Target, the RNA polymerase sigma factor RpoE from Myxococcota: MVEKTDDDLLVDWREGDRRAGKALFERYYDAINRFFRNKVGAAEAQDLVQKTFLGCLEGFERFRGDGEFRTWLFAVAYRQLCKHYRARNREQERFDVGEVTARDVDPTPSRVYAKLREQRLLLEALRRIPVPMQVALELRYWEQMTDVQIAQALDMPLGTFKSRLRRAKQLLAEAITEISSSQDELQSTLGNLDGWAEQLRELALGSDESD

Starting design, a 94-residue minibinder: MSKKPKILVLPPHKSPDGKKTILNLLMARKDGNSYQLTVEIEDGKVKATVTGPLSELSDEEFEELKEELKEAFEDYGISEKLFEELSEILEELR

In silico complex, binder last:
Amino acid sequence: MVEKTDDDLLVDWREGDRRAGKALFERYYDAINRFFRNKVGAAEAQDLVQKTFLGCLEGFERFRGDGEFRTWLFAVAYRQLCKHYRARNREQERFDVGEVTARDVDPTPSRVYAKLREQRLLLEALRRIPVPMQVALELRYWEQMTDVQIAQALDMPLGTFKSRLRRAKQLLAEAITEISSSQDELQSTLGNLDGWAEQLRELALGSDESD
Amino acid sequence: MSKKPKILVLPPHKSPDGKKTILNLLMARKDGNSYQLTVEIEDGKVKATVTGPLSELSDEEFEELKEELKEAFEDYGISEKLFEELSEILEELR
């Protein structure tokens, strides 16, 4: 009944058990898709997912416990996202991924269906805050990563991350206010971030597949 | 211990219009070169593209690539007939 841990799967995989490697990547496939879908277009998201997992395959021998596998995987994904944004803006003299929003760089994101107006407001508001802050909120609430794990994935000191997360929430509220027509929508959206994160995690995958 | 390449076949997805099933294989070789194989299935027909010449793979590497694809087709419920078509295409590309 007990599932193997990431560490157990990594050991098995290094010893030649390719089923362990497959299981490990299947465990995180949906999470990596979610990571890209509210930030880039559909074709680009699939490309970046592939580049993320290929980067992990290429770096696997060098990953020897500098943290948890999931944290390393999202660090690779974040690096791929930043590389993508730089490539789309390479003619700008002063491009800084920390100062741009997903909406600025890719105004036509992956198709995301959300049934509730509050869900759509949240997804749009997230795209209007600086990318590292959007990533921090999504990893915290959608992927339920700890502050320490996210700080490691984004390569920043923990204290800096905690300060940034507080500011990210403030900026999110401001963005929702700018696009919302109702204070009730604002209060409902902010007060239920965990609940909406669970529902949006399922929707952000963009699944069109039948049961 | 193992000197075999690391291979991963990602779960299949549909094209935006829903007509194609798309499956991607990723291969990382020890020499730092990597291959990406895209398999498209539409109306019972298979197409494949690859980012590098398959002739540069050793016989062992090529057989491992085919075995991983066979297992993936079984796992995702894609017919053995389509895998055999893919295998023929891969032989021609090599």
């Amino acid at each position: 009944m007990v599932e193997k841990t990431d560490d157990d799967l990594l050991v098995d995989w290094r010893e030649g058990d390719r089923r362990a490697g497959k299981a490990l990547f299947e465990r995180y496939y949906d999470a990596i898709n979610r990571f890209f879908r509210n930030k880039v277009g559909a074709a680009e998201a699939q490309d970046l997912v592939q580049k993320t997992f290929l980067g992990c395959l290429e770096g696997f021998e060098r990953f020897r416990g500098d943290g948890e596998f999931r944290t390393w995987l999202f660090a690779v994904a974040y690096r791929q996202l930043c590389k993508h944004y730089r490539a789309r803006n390479r003619e700008q003299e002063r491009f800084d991924v920390g100062e741009v929003t997903a909406r600025d760089v890719d105004p036509t994101p992956s198709r995301v269906y959300a049934k509730l107006r509050e869900q759509r407001l949240l997804l749009e508001a997230l795209r209007r805050i600086p990318v590292p802050m959007q990533v921090a909120l999504e990893l915290r609430y959608w992927e339920q990563m700890t502050d320490v794990q996210i700080a490691q994935a984004l390569d920043m000191p923990l204290g800096t991350f905690k300060s940034r997360l507080r500011r990210a929430k403030q900026l999110l509220a401001e963005a929702i206010t700018e696009i919302s027509s109702s204070q009730d929508e604002l209060q409902s959206t902010l007060g239920n971030l965990d609940g909406w994160a669970e529902q949006l995690r399922e929707l952000a995958l963009g699944s069109d597949e039948s049961d | 211990m193992s000197k075999k390449p690391k291979i991963l076949v990602l779960p299949p997805h549909k094209s935006p219009d829903g007509k194609k099933t798309i499956l991607n294989l990723l291969m990382a070789r020890k020499d730092g070169n990597s291959y990406q194989l895209t398999v498209e299935i539409e109306d019972g027909k298979v197409k494949a593209t690859v980012t590098g010449p398959l002739s540069e793979l050793s016989d062992e590497e090529f057989e491992e690539l085919k075995e991983e694809l066979k297992e993936a087709f079984e796992d995702y419920g894609i017919s053995e007939k389509l895998f055999e078509e893919l295998s023929e295409i891969l032989e021609e590309l090599r």

The site was a helical surface of the target, with hydrophobic F25, Y29, F53, L54, L57 and F60 alongside polar Q46 and Q50, basic R18, R19 and K22, and acidic E26, E58 and E61. The binder covered the hydrophobic residues with its strands and loops, while its first helix offered acidic side chains to target R18 and K22. All structures and changes in binding described here were computed, and none was checked by experiment.

## Design 1

L26I, E71S and D75E ranked far worse than the starting design, which remained the reference, the best design so far. No reliable pose emerged. Binder L26, on strand 2, had rested against target F53 and L54, while E71 and D75 on helix 1 had paired with target R18 and K22. Isoleucine branches nearer the backbone and serine has no charge, so both packing and ion pairing may have suffered.

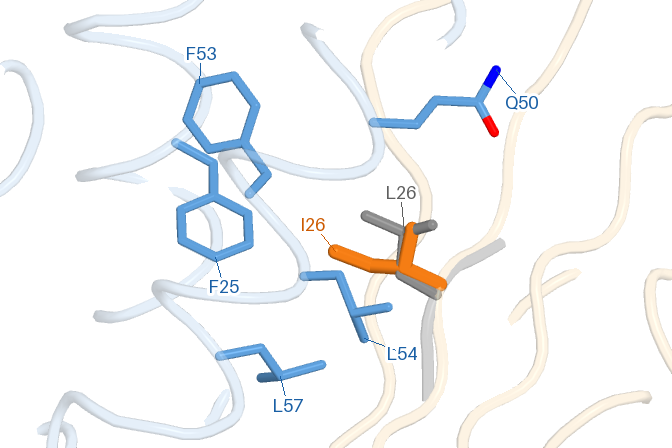
L26I, with the old side chain gray, the new one orange, and target residues including F53 and L54 blue. These views use one predicted model apiece and draw its polar contacts as dashes; a bond that most other predictions lack is treated as absent in the text.

## Design 2

H13I, L26Y and A28P were computed to be highly unfavorable, and the binder could not be placed with confidence. Its loop residue H13 had touched target Q46, and A28 on strand 2 had lain against target L57 and E58. Proline lacks the backbone NH used in strand pairing, and tyrosine may have been too large for the space L26 filled.

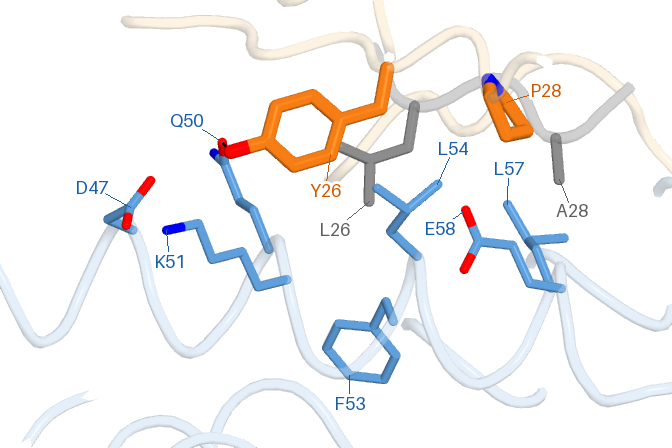
L26Y and A28P near target F53, L54, L57 and E58.

## Design 3

With A28P, P53K and Y76F, the binder was predicted to bind far worse. Again there was no dependable pose. Binder P53, in a loop, had made no lasting contact, and Y76 on helix 1 had only grazed target E26. That made the strand proline a plausible cause, although it was not tested alone.

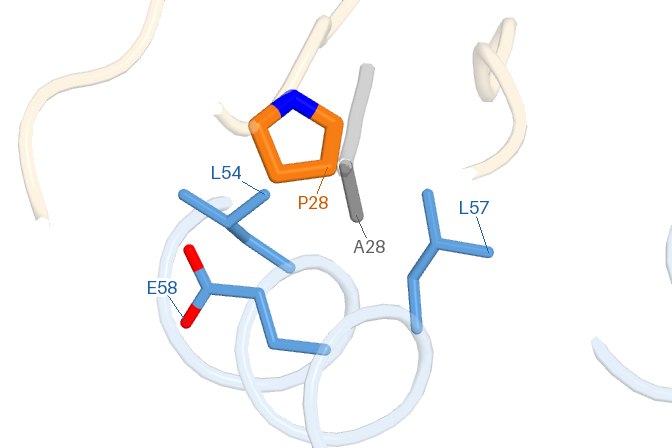
A28P beside target L54, L57 and E58.

## Design 4

H13M, L26Y and Q36L ranked far below the reference, leaving the pose uncertain. Binder Q36, on strand 3, had hydrogen-bonded to target Q50, which a leucine side chain cannot do. The design also repeated the bulky replacement of L26 over target F53 and L54.

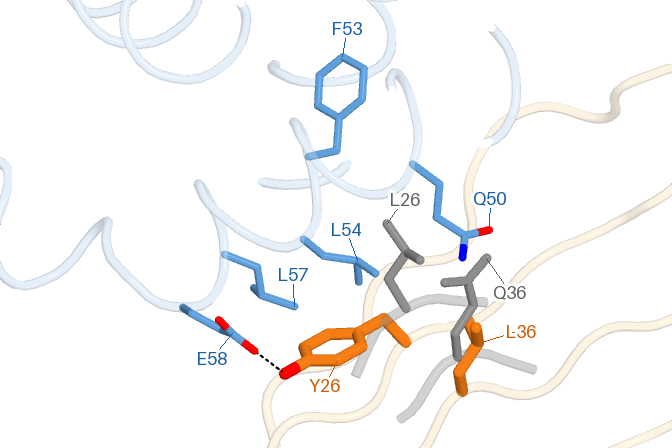
L26Y and Q36L with target Q50, F53 and L54.

## Design 5

The combination of K6L, H13R and L26T was computed to be strongly unfavorable and gave no trustworthy complex. Binder K6, on strand 1, had lain against target F60 and formed a salt bridge with E61. Leucine removed that charge, while threonine at 26 offered less hydrophobic surface to target F53 and L54.

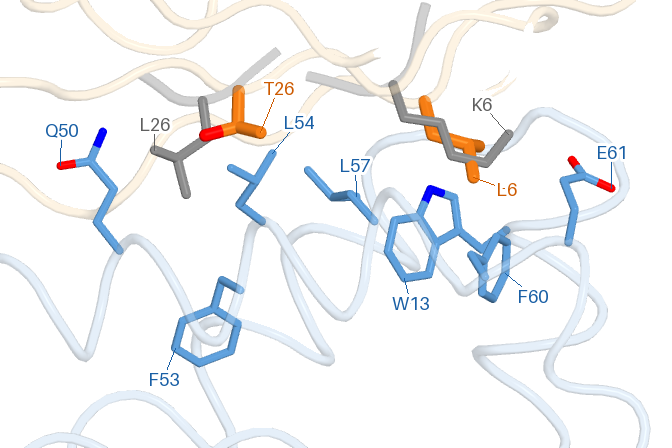
K6L and L26T near target F53, L54, F60 and E61.

## Design 6

H13Y, L23V and K30P were predicted to bind better, and this design became the reference. Binder Y13 kept the contact with target Q46 and added a hydrogen bond to Q50, probably through the longer reach of its hydroxyl. Binder S34 also gained packing against target E58. Positions 23 (strand 2) and 30 (a loop) had no stable contact before or after, so tyrosine was the likeliest contributor, though it was not isolated.

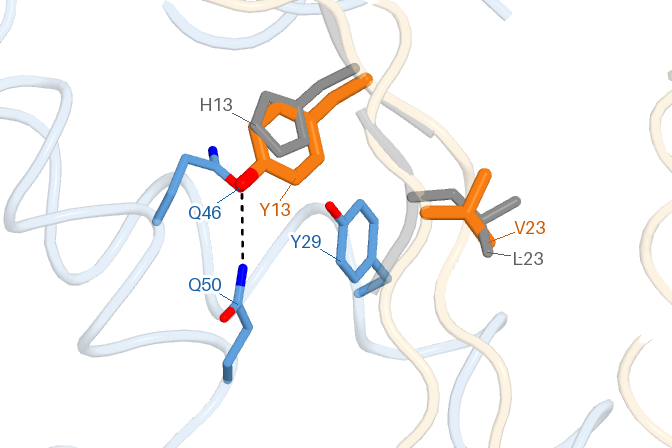
H13Y and L23V, with target Y29, Q46 and Q50.

## Design 7

A28P, E64K and D75N ranked worse and were not kept. The binder adopted another pose, with P28 against target W13 instead of L57 and E58. On helix 1, N75 lost the salt bridge to target K22, and K64 lost a marginal contact with target R18. Removing two negative charges near these basic residues probably added to any strain from the proline.

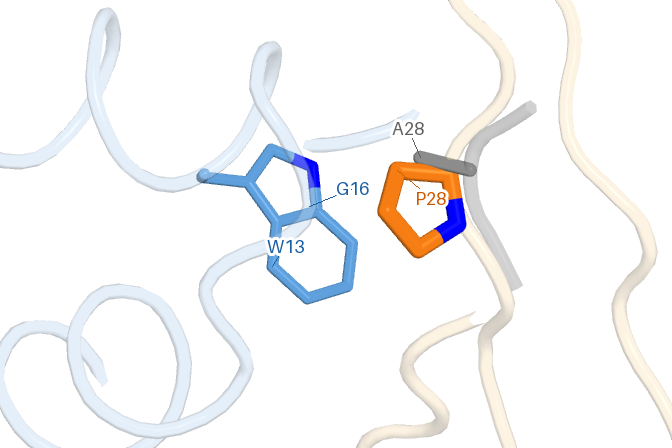
A28P with target W13 and G16, the old binder overlaid on the new pose.

## Design 8

Predicted binding was far worse with S34Y, E67Q and D75T. In the binder's loop, Y34 still touched target L54 and E58 but lacked serine's hydrogen bond to E58. On helix 1, T75 lost the salt bridge to target K22, and Q67 no longer brushed R18. Binder A28 also lost contact with target E58, and E71 its pairing with target R19, suggesting a broad loosening.

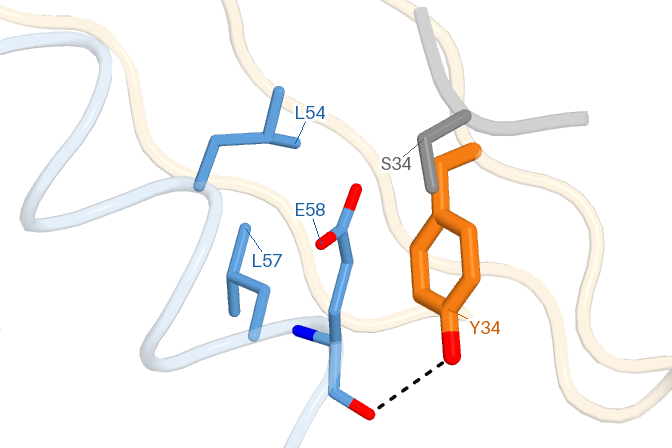
S34Y beside target L54, L57 and E58.

## Design 9

K6R, L8V and E68Q were computed to be favorable and were carried into the new reference. Binder R6 kept the salt bridge to target E61 and the contact with F60, and now packed against E61 rather than W13. On strand 1, V8 retained target F25 but gave up F53 and L57. Q68 still touched target R18, whose salt bridge passed from binder position 68 to E64. With these losses, the contacts did not clearly explain the gain.

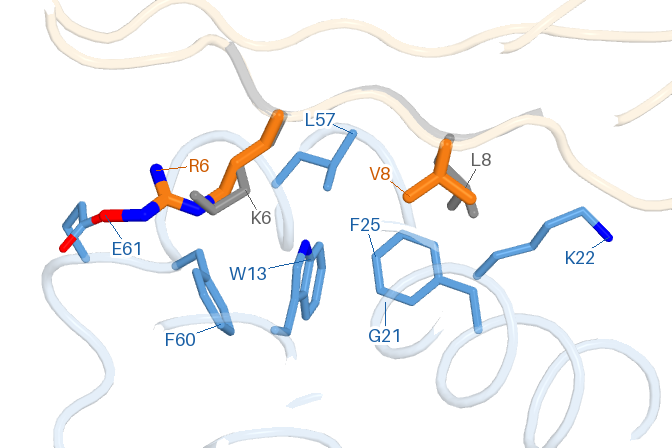
K6R and L8V with target W13, F25, L57, F60 and E61.

## Design 10

L10F, Q36K and L86A ranked far worse than the new reference. In the binder's loop, F10 kept target Y29 and F53 but lost Q50. K36 traded its hydrogen bond to Q50 for a salt bridge with target D47. Binder Y13 lost its own bond to Q50, and P11 left target E26, although R6 regained target W13. Position 86, on helix 2, stayed out of contact. The new salt bridge apparently could not offset the unravelling around Q50.

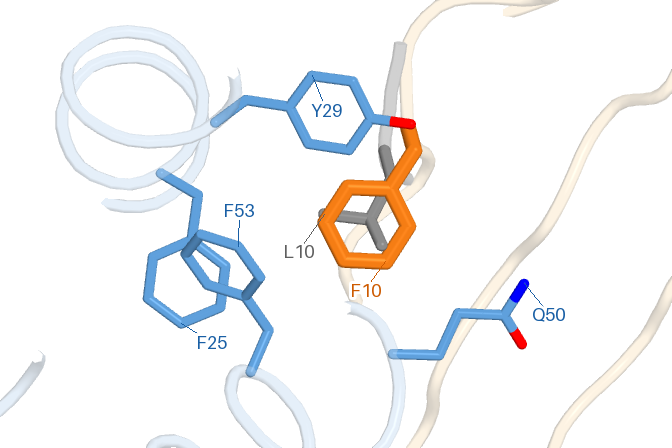
L10F among target F25, Y29, Q50 and F53.

## Design 11

A design carrying R6W, P11F and Q36H was predicted to bind far worse. Its placement was unreliable. Tryptophan could not replace arginine's salt bridge to target E61, and histidine may not have reproduced glutamine's bond to target Q50. Phenylalanine removed a rigid loop proline that had sat against target E26 and Y29.

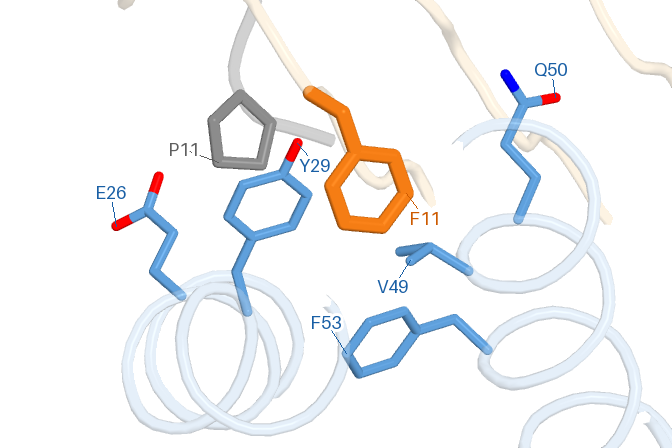
P11F near target E26, Y29, Q50 and F53.

## Design 12

L10Y, L26I and E71K proved strongly unfavorable in the computation, with no credible pose. The first two altered both binder leucines that touched target F53. The third put a positive charge where E71 had paired with target R18 and R19, which may have turned attraction into repulsion.

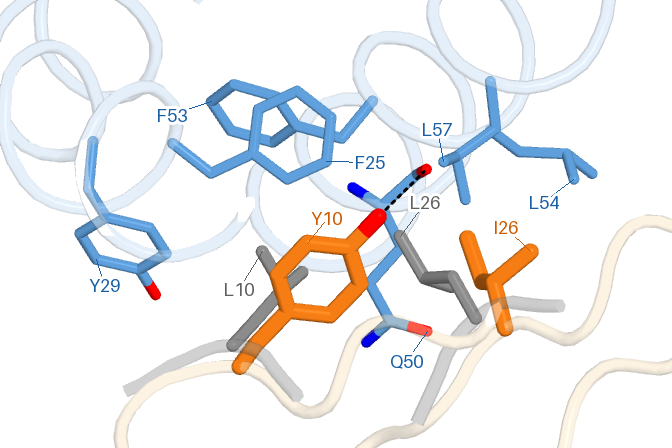
L10Y and L26I around target Y29, F53 and L54.

## Design 13

P11A, M27F and E71A ranked far worse. Binder A11 left target Y29 and only skimmed E26, while neighboring L10 shifted from target Y29, Q50 and F53 to F25. This suggested that proline had held the loop in shape. A71 lost the salt bridges to target R18 and R19. On strand 2, F27 stayed as marginal to target L54 and L57 as methionine had been.

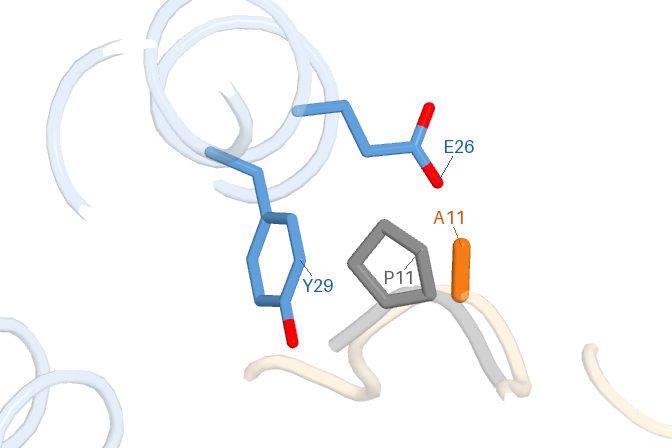
P11A beside target E26 and Y29.

## Design 14

Y13T, N24I and E71K were predicted to bind worse. The shorter T13 touched target Y29 instead of Q46 and lost the hydrogen bond to Q50. On strand 2, I24 lay against target Q50 as asparagine had. K71 lost both arginine partners, and a new backbone hydrogen bond from binder P5 to target R18 apparently did not compensate.

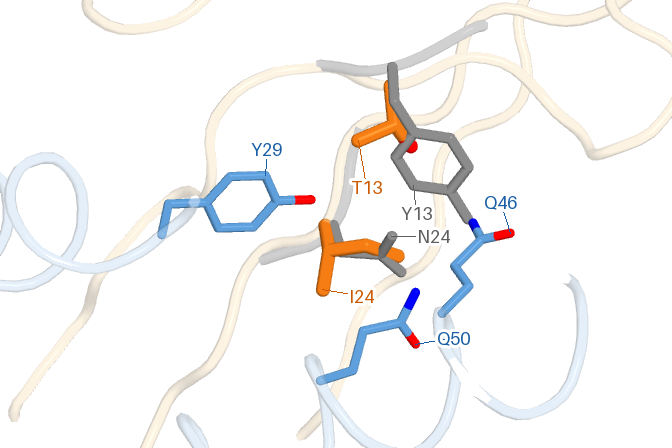
Y13T and N24I with target Y29, Q46 and Q50.

## Design 15

L10A, P11E and E64H were computed to be highly unfavorable, and no pose could be trusted. Alanine removed most of the side chain that had touched target Y29, Q50 and F53. E11 put a negative charge where proline had met target E26, and H64 removed an acidic partner of target R18.

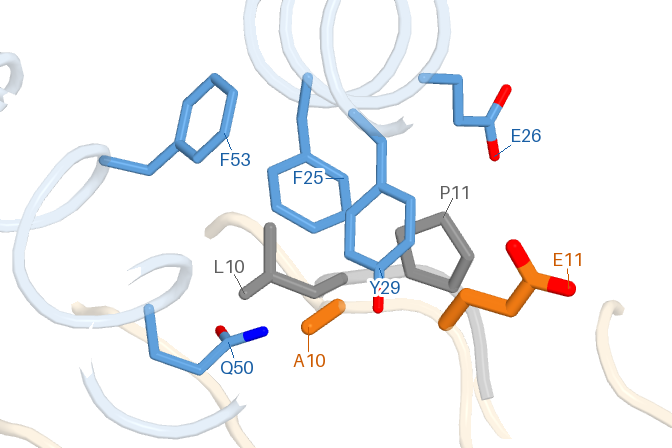
L10A and P11E near target E26, Y29, Q50 and F53.

## What the predictions favor

Design 9 was the best overall, carrying K6R, L8V, H13Y, L23V, K30P and E68Q. It ranked far better than the start and had a confidently predicted interface.

Final sequence: MSKKPRIVVLPPYKSPDGKKTIVNLLMARPDGNSYQLTVEIEDGKVKATVTGPLSELSDEEFEELKEQLKEAFEDYGISEKLFEELSEILEELR

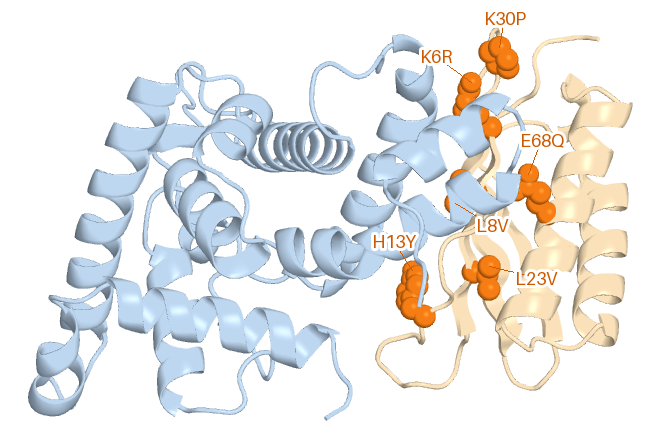
The final complex, with the target pale blue, the binder pale orange and the substituted side chains as orange spheres.

Since substitutions always came in groups, the preferences at each position were inferences. The predictions favored leucine at binder positions 10 and 26 over target F53, proline at 11 against target Y29, and alanine at 28 against target L57. Valine at 8 sufficed beside target F25.

Around that core, they favored hydrogen bonds from binder Y13 and Q36 to target Q50 and from S34 to target E58, plus a basic side chain at 6 for target E61. Acidic E64, E71 and D75 on helix 1 matched target R18, R19 and K22, and binder Y76 hydrogen-bonded to target K22 and E26 in the final model.

Every design that replaced binder L10, P11, L26, Q36, E71 or D75, or put proline at 28, ranked worse. The predictions therefore argued against reshaping the hydrophobic core, interrupting strand 2, giving up the bonds to target Q50, or removing the charges at binder positions 71 and 75.